# Tuning a minibinder against a tRNA-specific adenosine deaminase

The binder covered a surface of loops, strands and short helical stretches on a tRNA-specific adenosine deaminase from the FCB group of bacteria. This surface mixed hydrophobic side chains with acidic ones and exposed backbone.

Target sequence: MKEALEKAREAFQAGEVPVGAILVESSGRFFADRNRTTETGMPTAHAEHLVMSAAAEDRGDWRLEGCCLYSTLEPCLMCAGLAILARVPRIVFGACDKRFGAFGSVTDVMGMPDLNHYPEVYGGCYADESGSLLKEFFRRKRKN

Starting binder, 63 residues: MSPIKRNFVNALQKTIAYNQEQAAIHQRKVDADPDDESARERLAEYRSFVRLKTAILERVLAA

Predicted complex (target, then binder):
């Protein structure tokens, strides 16, 4: 999770929503990135999406079995859906996302019946640090 | 029970156990310092997830 937090801090400095992510393979190799939605103009450029896409591209395989996704923020519906499609077995997240969180805050994709894969999901990892970055980022936006 | 349903139940059970353990840890923090707002917030979140995931598990097992 510490590398994901560092990527979140990089996003903050870049004026992006301060979310970082890593995808860790069973070998210990990992992919790290941050939110880039403003930079790229792409609504899909979430930290989680970028690391899962990078891993799939590098493996030459859309399946991310044996991987663990770490995100500083509870994944939104899009990224939760991608993790399920890619068969990611384990997800660890930091702060809860009251606006878009899809693993228990706004909705819970685990409650959808008849999916062909369901991950283990663990939240709260470094949540105070992750949450503080998010609160400060949105506080600045409200002042403007 | 199908392998997919078994995987679903296993994932839910592990997730529930994790949230229960974290709730217990954070309850002890709140008991030691009732003014610890962070611990209270985390406790509330873990307890909510236990309630939510347990309801999902009960529905799955009843089907």
């Amino acid at each position: 999770m510490k590398e994901a937090l560092e990527k979140a801090r990089e996003a903050f400095q870049a004026g992006e929503v301060p979310v970082g992510a890593i995808l860790v393979e069973s070998s210990g190799r990992f992919f790290a990135d941050r939110n880039r939605t403003t930079e790229t103009g792409m609504p899909t450029a979430h930290a989680e999406h970028l690391v899962m896409s990078a891993a799939a591209e590098d493996r030459g395989d859309w399946r991310l079995e044996g991987c663990c996704l770490y995100s500083t923020l509870e994944p939104c519906l899009m990224c939760a859906g991608l993790a399920i499609l890619a068969r990611v077995p384990r997800i660890v997240f930091g702060a809860c996302d009251k606006r878009f969180g899809a693993f228990g805050s706004v909705t819970d994709v685990m409650g959808m019946p008849d999916l062909n894969h369901y991950p283990e999901v663990y939240g709260g990892c470094y949540a105070d640090e992750s949450g503080s970055l998010l609160k400060e980022f949105f506080r600045r936006k409200r002042k403007n | 029970m199908s392998p997919i349903k078994r995987n679903f139940v296993n994932a839910l059970q592990k997730t529930i156990a994790y949230n229960q353990e974290q709730a217990a840890i954070h309850q002890r923090k709140v008991d030691a310092d009732p003014d610890d707002e962070s611990a209270r917030e985390r406790l509330a979140e873990y307890r909510s997830f236990v309630r939510l995931k347990t309801a999902i598990l009960e529905r799955v097992l009843a089907a």

Nothing here was measured experimentally: both the structures and the binding outcomes are predictions.

In the starting model, the binder's first helix lay along target M110 and the stretch from N116 to G123. Its second helix ran from target A127 and D128, past C96, to D108 and G111. Each variant was built from and compared with the baseline, meaning the best design up to that point. All substitutions were in the binder, and residues numbered above 63 belong to the target.

## 1. A11S

With A11S, the binder was predicted to hold the target about as firmly as before. A11, on the first helix, had rested against target E120, whereas serine hydrogen-bonded to the backbone of Y118. One small contact apparently replaced another of similar worth, and the baseline stayed.

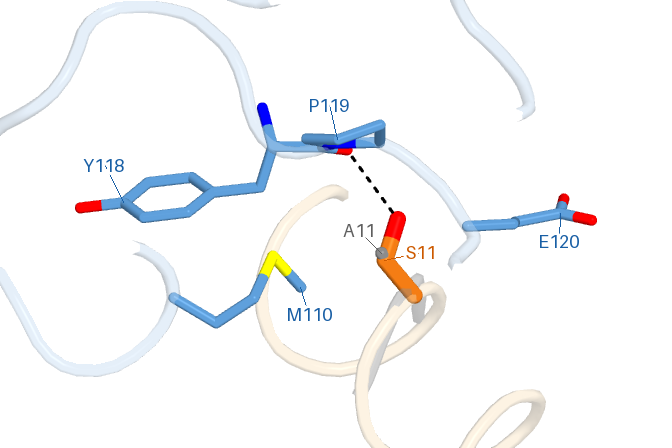
A11S near target Y118 and E120, with the old side chain in gray, the new one in orange and target residues in blue. Throughout, dashed lines are the polar contacts of just the one model drawn; the text goes by what most predictions agree on, which may be fewer bonds.

## 2. F8W, E45Y, F49Q and K53I

When F8W, E45Y, F49Q and K53I were introduced, predicted binding weakened. Binder F8 had touched target M110 and Y118. On the second helix, F49 had covered F93, C96 and G104, while E45 and K53 had formed salt bridges with K98 and D108, respectively. The variant could not be placed reliably and was dropped, with no single substitution identifiable as the cause.

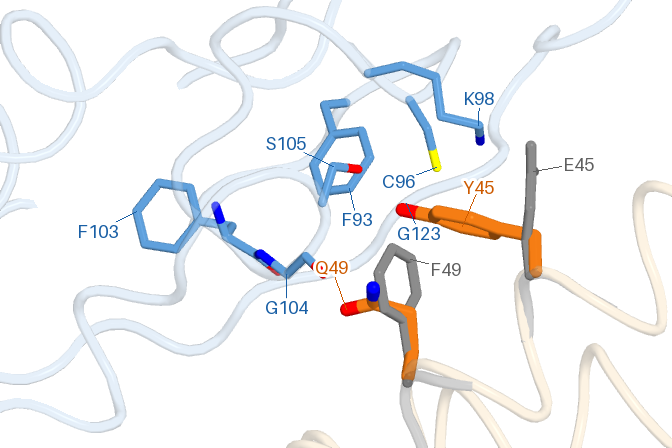
F49Q and E45Y laid onto the baseline pose, near target F93, C96, K98 and G104.

## 3. L52N

The L52N variant was modelled as neither clearly stronger nor weaker than the baseline. L52, on the second helix, had lain against target G104 and D108, while asparagine only grazed G104. The leucine's packing therefore seemed to contribute little. The substitution was not kept.

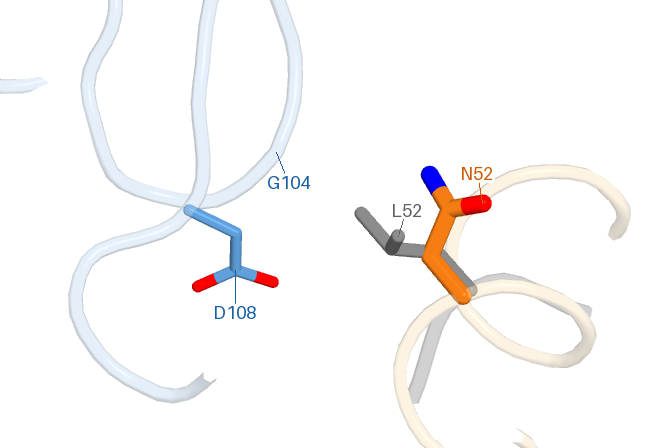
L52N beside target G104 and D108.

## 4. R42Y

Within the binder, R42Y decreased the computed affinity. From the second helix, R42 had leaned on target A127 and formed a salt bridge with D128. Tyrosine cannot supply that positive charge, a possible cause of the loss, although the variant's position was too uncertain to read new contacts. Arginine stayed.

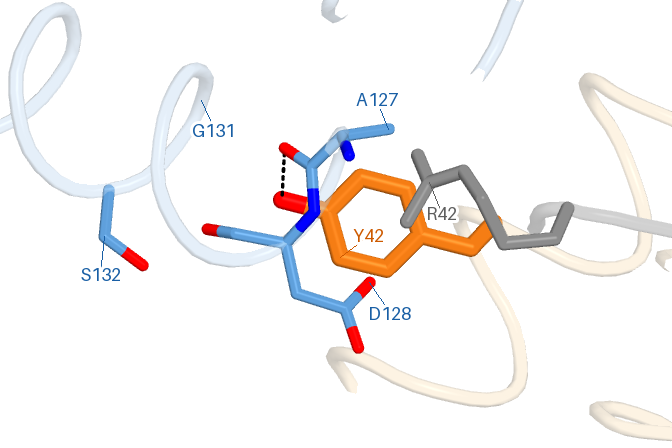
R42Y with target A127, D128, G131 and S132.

## 5. K53N

With K53N, the binder was expected to hold the target less firmly. K53 had hydrogen-bonded to the backbone of target F103 and paired with D108. No dependable arrangement emerged for the variant, but asparagine plausibly lacked the reach or charge to stand in for lysine. It was discarded.

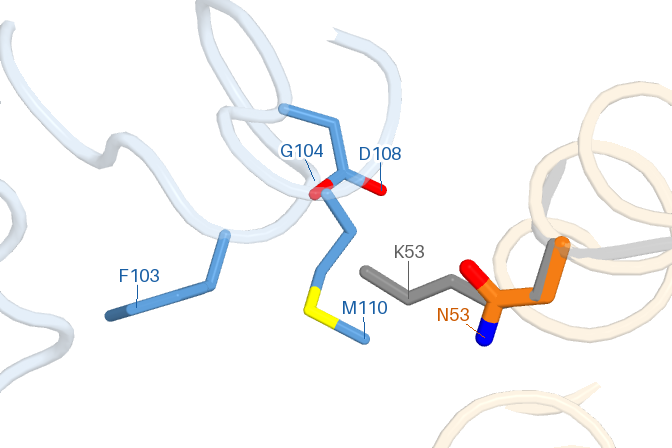
K53N laid onto the baseline pose, near target F103, G104, D108 and M110.

## 6. R42K

When R42K was introduced, modelled binding weakened. Lysine preserved the positive charge that arginine had offered target D128, yet the binder found no well-defined placement. Charge alone seemed insufficient at this position, and the baseline kept R42.

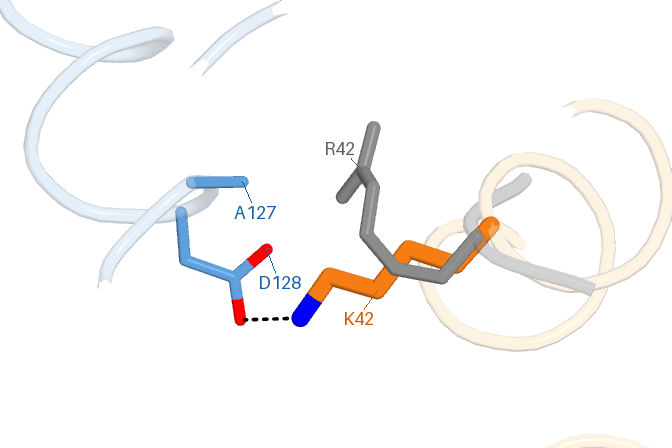
R42K beside target A127 and D128.

## 7. A11P

The A11P variant was predicted to bind about as well as the baseline. Proline kept alanine's contact with target E120 and added one with Y118, while binder Y18 gained packing against G123. Proline's usual cost within a helix may have offset these gains. It was not carried forward.

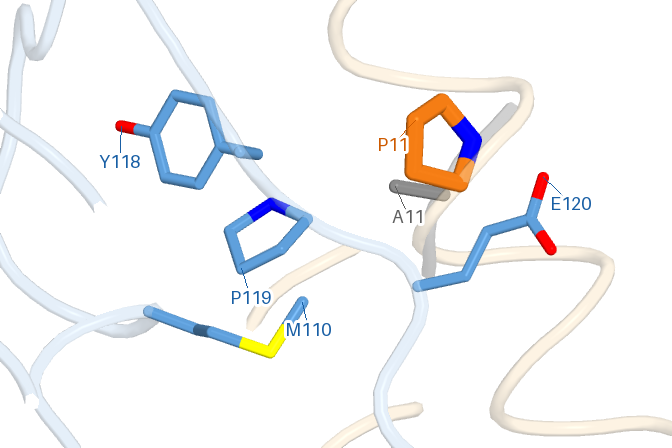
A11P among target M110, Y118, P119 and E120.

## 8. F8Q

Within the binder, F8Q greatly increased the predicted affinity. Phenylalanine, on the first helix, had packed against target M110 and Y118. Glutamine still met Y118 but also hydrogen-bonded to the backbone of M110 and M112, suggesting that its amide satisfied polar groups that a phenyl ring could not.

Nearby, binder I4 and N7 came to rest on Y118, and N7 bonded to its backbone. Binder A11 lost contact with E120, as did I56 with M110. This variant became the baseline.

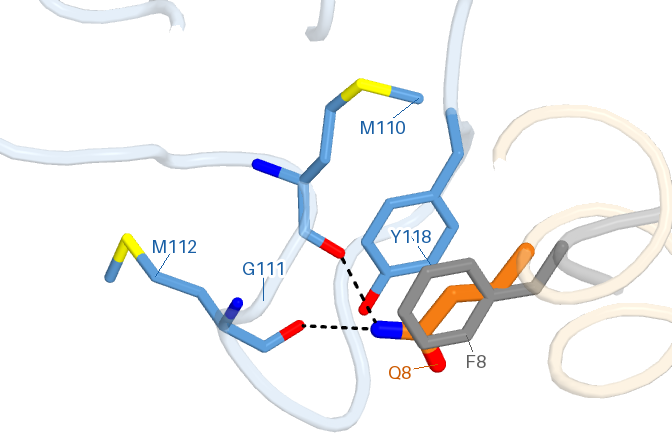
F8Q with target M110, G111, M112 and Y118.

## 9. I4R, N7Q, Q8R and E45D

With I4R, N7Q, Q8R and E45D, the binder was computed to hold the target less firmly. R4 exchanged packing on target Y118 for a hydrogen bond to N116, and Q7 preserved asparagine's contacts. R8 kept glutamine's contacts and added a bond to the G111 backbone, while D45 stayed on C96 and formed a salt bridge with K98. These favorable-looking contacts did not explain the decline. None of the substitutions was kept.

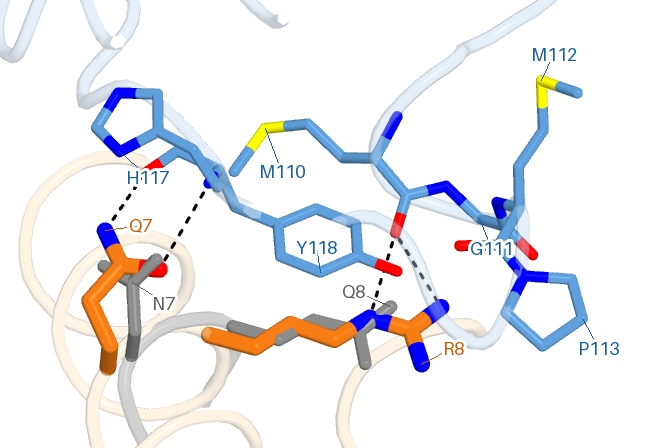
Q8R and N7Q near target M110, G111, M112, H117 and Y118.

## 10. Q8T, S38N, F49I and K53F

When Q8T, S38N, F49I and K53F were introduced, predicted binding weakened sharply. The set replaced the binder's polar partners for the target M110 and M112 backbone (Q8), D128 (S38) and D108 (K53), along with the ring covering F93 and C96 (F49). The resulting complex was too uncertain to interpret, and the loss could not be divided among the substitutions. The baseline stood.

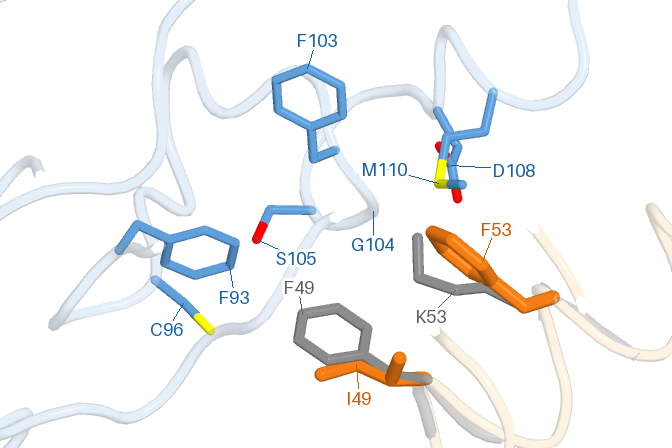
F49I and K53F laid onto the baseline pose, near target F93, C96, F103 and D108.

## 11. Y18V

The Y18V variant was modelled as a much weaker binder than the baseline. Y18, on the first helix, had lain against target Y122 and hydrogen-bonded to the G123 backbone. Short, branched valine probably could not span that distance, though no reliable pose was available to check this. Tyrosine was retained.

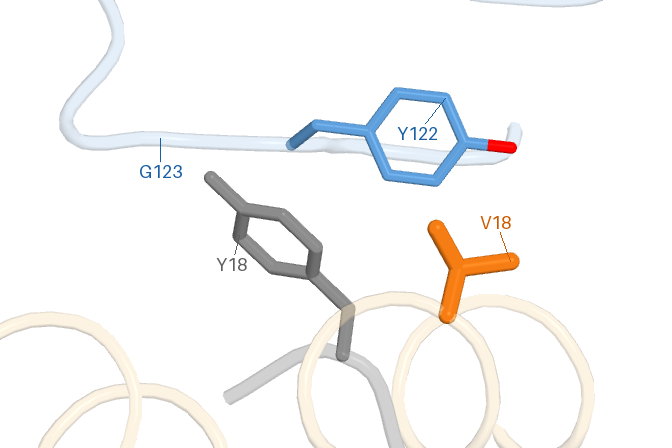
Y18V beside target Y122 and G123.

## 12. N7Q, A11P, Y18F and L52T

Together, N7Q, A11P, Y18F and L52T left the computed affinity about the same. Q7 lost asparagine's backbone bond and only brushed target N116, H117 and Y118, while P11 reached E120 as well as Y118. F18 kept the packing against Y122 without the G123 bond, and T52 made no lasting contact. Binder T15 gained contact with M110, and I4 left Y118.

Set beside Y18V, this suggested that the ring at position 18 mattered more than its hydroxyl, although the other substitutions could have compensated. The baseline was unchanged.

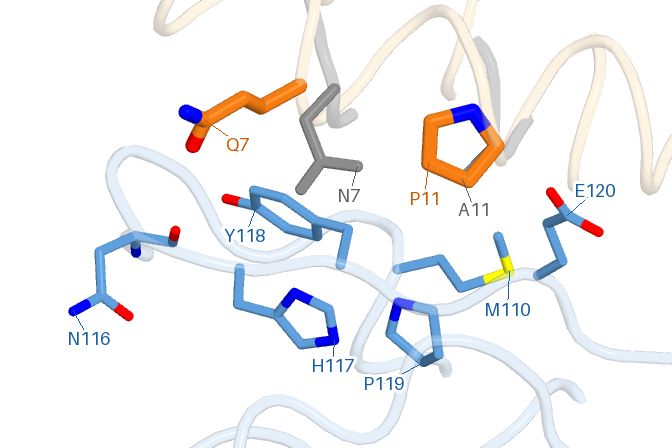
A11P and N7Q near target N116, H117, Y118 and E120.

## 13. Q8M

With Q8M, the binder was predicted to hold the target less firmly. Methionine, similar to glutamine in length, still touched target Y118 but made no hydrogen bonds to the M110 and M112 backbone. New packing of binder A11 on E120 and K53 on M110 did not make up the difference. This supported a role for the amide, and Q8 stayed.

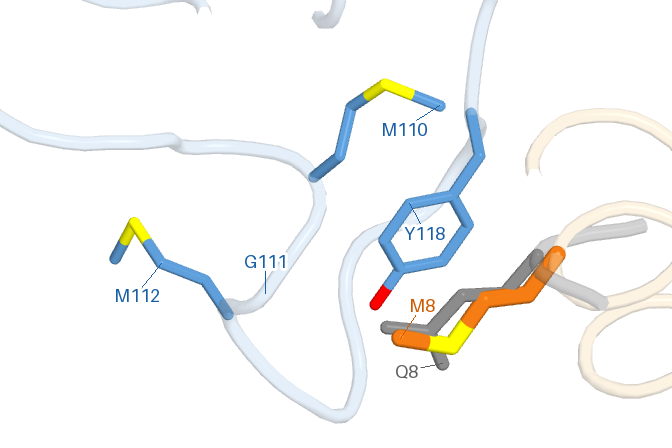
Q8M with target M110, G111, M112 and Y118.

## 14. P3R, N7Q, A11S and N19D

When P3R, N7Q, A11S and N19D were introduced into the first helix, predicted binding improved. Q7 kept asparagine's packing and backbone bond at target Y118 and added a hydrogen bond to H117. Where alanine had simply touched Y118, S11 bonded to its backbone and rested on E120. Positions 3 and 19 had no persistent target contact before or after.

Elsewhere, binder I4 gained contact with N116 and T15 with E120, while K14 came near the like-charged R90. Binder T15 and Y18 lost their bonds to the V121 and G123 backbone, and F49 left G104. Better hydrogen bonding to the loop around Y118 may have outweighed these losses, but no substitution could be credited alone, and A11S by itself had earlier made little difference. All four entered the new baseline.

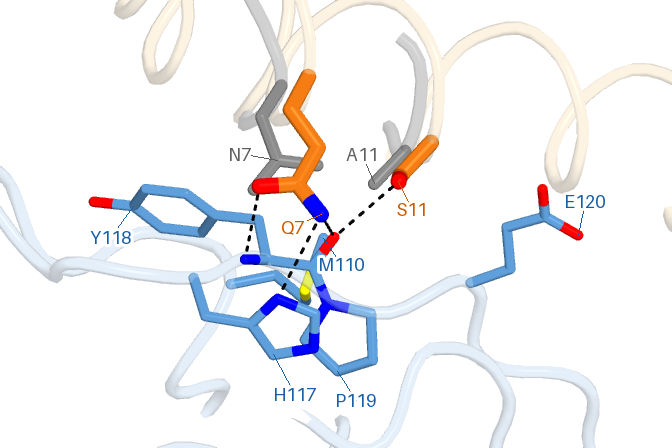
A11S and N7Q near target H117, Y118, P119 and E120.

## 15. Q8M, Y18W, Y46V and F49I

The variant carrying Q8M, Y18W, Y46V and F49I was computed to be far weaker than the baseline. M8 lost the bond to the target M110 backbone, while W18 lay against both Y122 and G123. On the second helix, V46 gave up tyrosine's bonds to the G123 and G124 backbone, and I49 merely skimmed C96 where phenylalanine had also covered F93 and G123. Binder R42 lost its packing on A127.

In return, binder E41 traded its closeness to D128 for a salt bridge with K135, and I56 met M110. Removing the two second-helix rings probably added to the cost already seen for Q8M, though neither change was tested alone. The set was rejected.

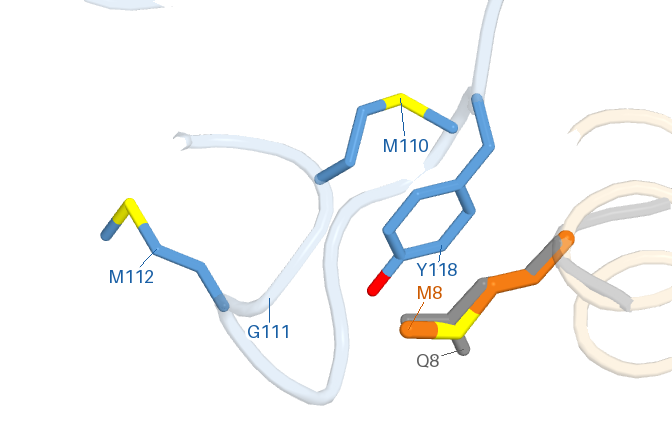
Q8M in this variant, near target M110, G111, M112 and Y118.

## 16. K14H

Within the binder, K14H decreased the modelled affinity. On the first helix, histidine still packed against target E120 but replaced lysine's salt bridge with a hydrogen bond. The like-charge approach to R90 also disappeared, so the salt bridge seemed worth more than that repulsion cost. K14 remained.

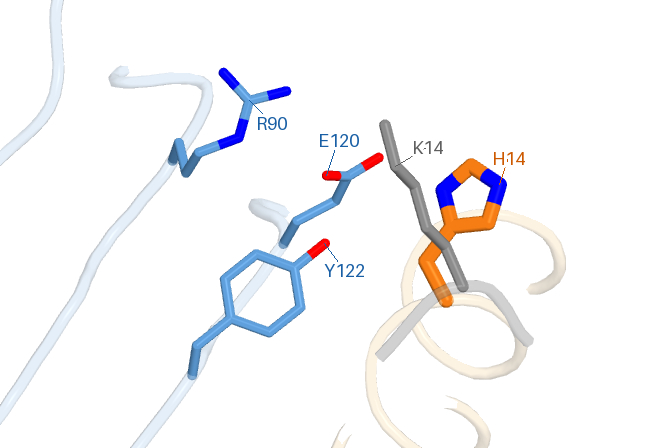
K14H among target R90, E120 and Y122.

## 17. R42K

With R42K, now on the updated baseline, the binder was predicted to hold the target far less firmly. Lysine kept the salt bridge to target D128 but lost arginine's packing on A127. Binder I4, F49 and L52 also lost contact with N116, F93 and D108, respectively. Arginine's longer reach and flat guanidinium group may have helped seat the whole binder, consistent with the earlier lysine and tyrosine results. R42 was kept.

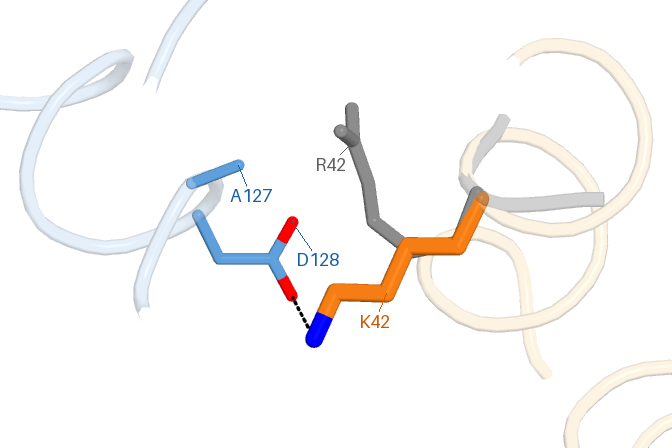
R42K with target A127 and D128.

## The resulting design

The best design was variant 14, which carried P3R, N7Q, F8Q, A11S and N19D. Its interface was modelled with confidence, and it was predicted to bind far better than the starting design.

Final binder: MSRIKRQQVNSLQKTIAYDQEQAAIHQRKVDADPDDESARERLAEYRSFVRLKTAILERVLAA

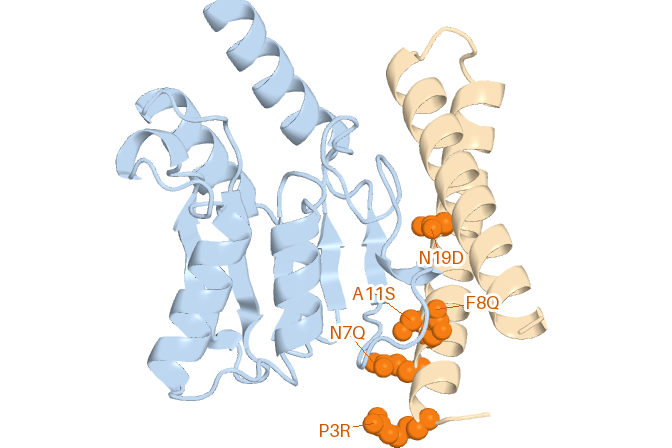
The whole final complex, with the target in pale blue, the binder in pale orange and side chains that differ from the start as orange spheres.

## What this target wants from a binder

On the first helix, the predictions favored neutral polar side chains that hydrogen-bond to exposed target backbone. The clearest case was Q8 beside target M110, which outperformed both phenylalanine and methionine. Q7 and S11 suited the H117 and Y118 loop, though they improved the design only as part of a group. Further along, the predictions favored lysine at 14 opposite target E120 and an aromatic ring at 18 against Y122.

On the second helix, they favored arginine at 42, which both paired with target D128 and packed on A127. Lysine was preferred to asparagine at 53, although its partners shifted from F103 and D108 at the start to the V121 backbone in the final model. Binder Y46, bonded to the G123 and G124 backbone, and F49, over F93 and C96, also appeared worth keeping, on evidence from combined substitutions only.

Binder positions 11 and 52 tolerated change. The predictions argued against replacing R42 even with lysine, shortening Y18 to valine, giving up the lysines at 14 and 53, or returning position 8 to a hydrophobic side chain.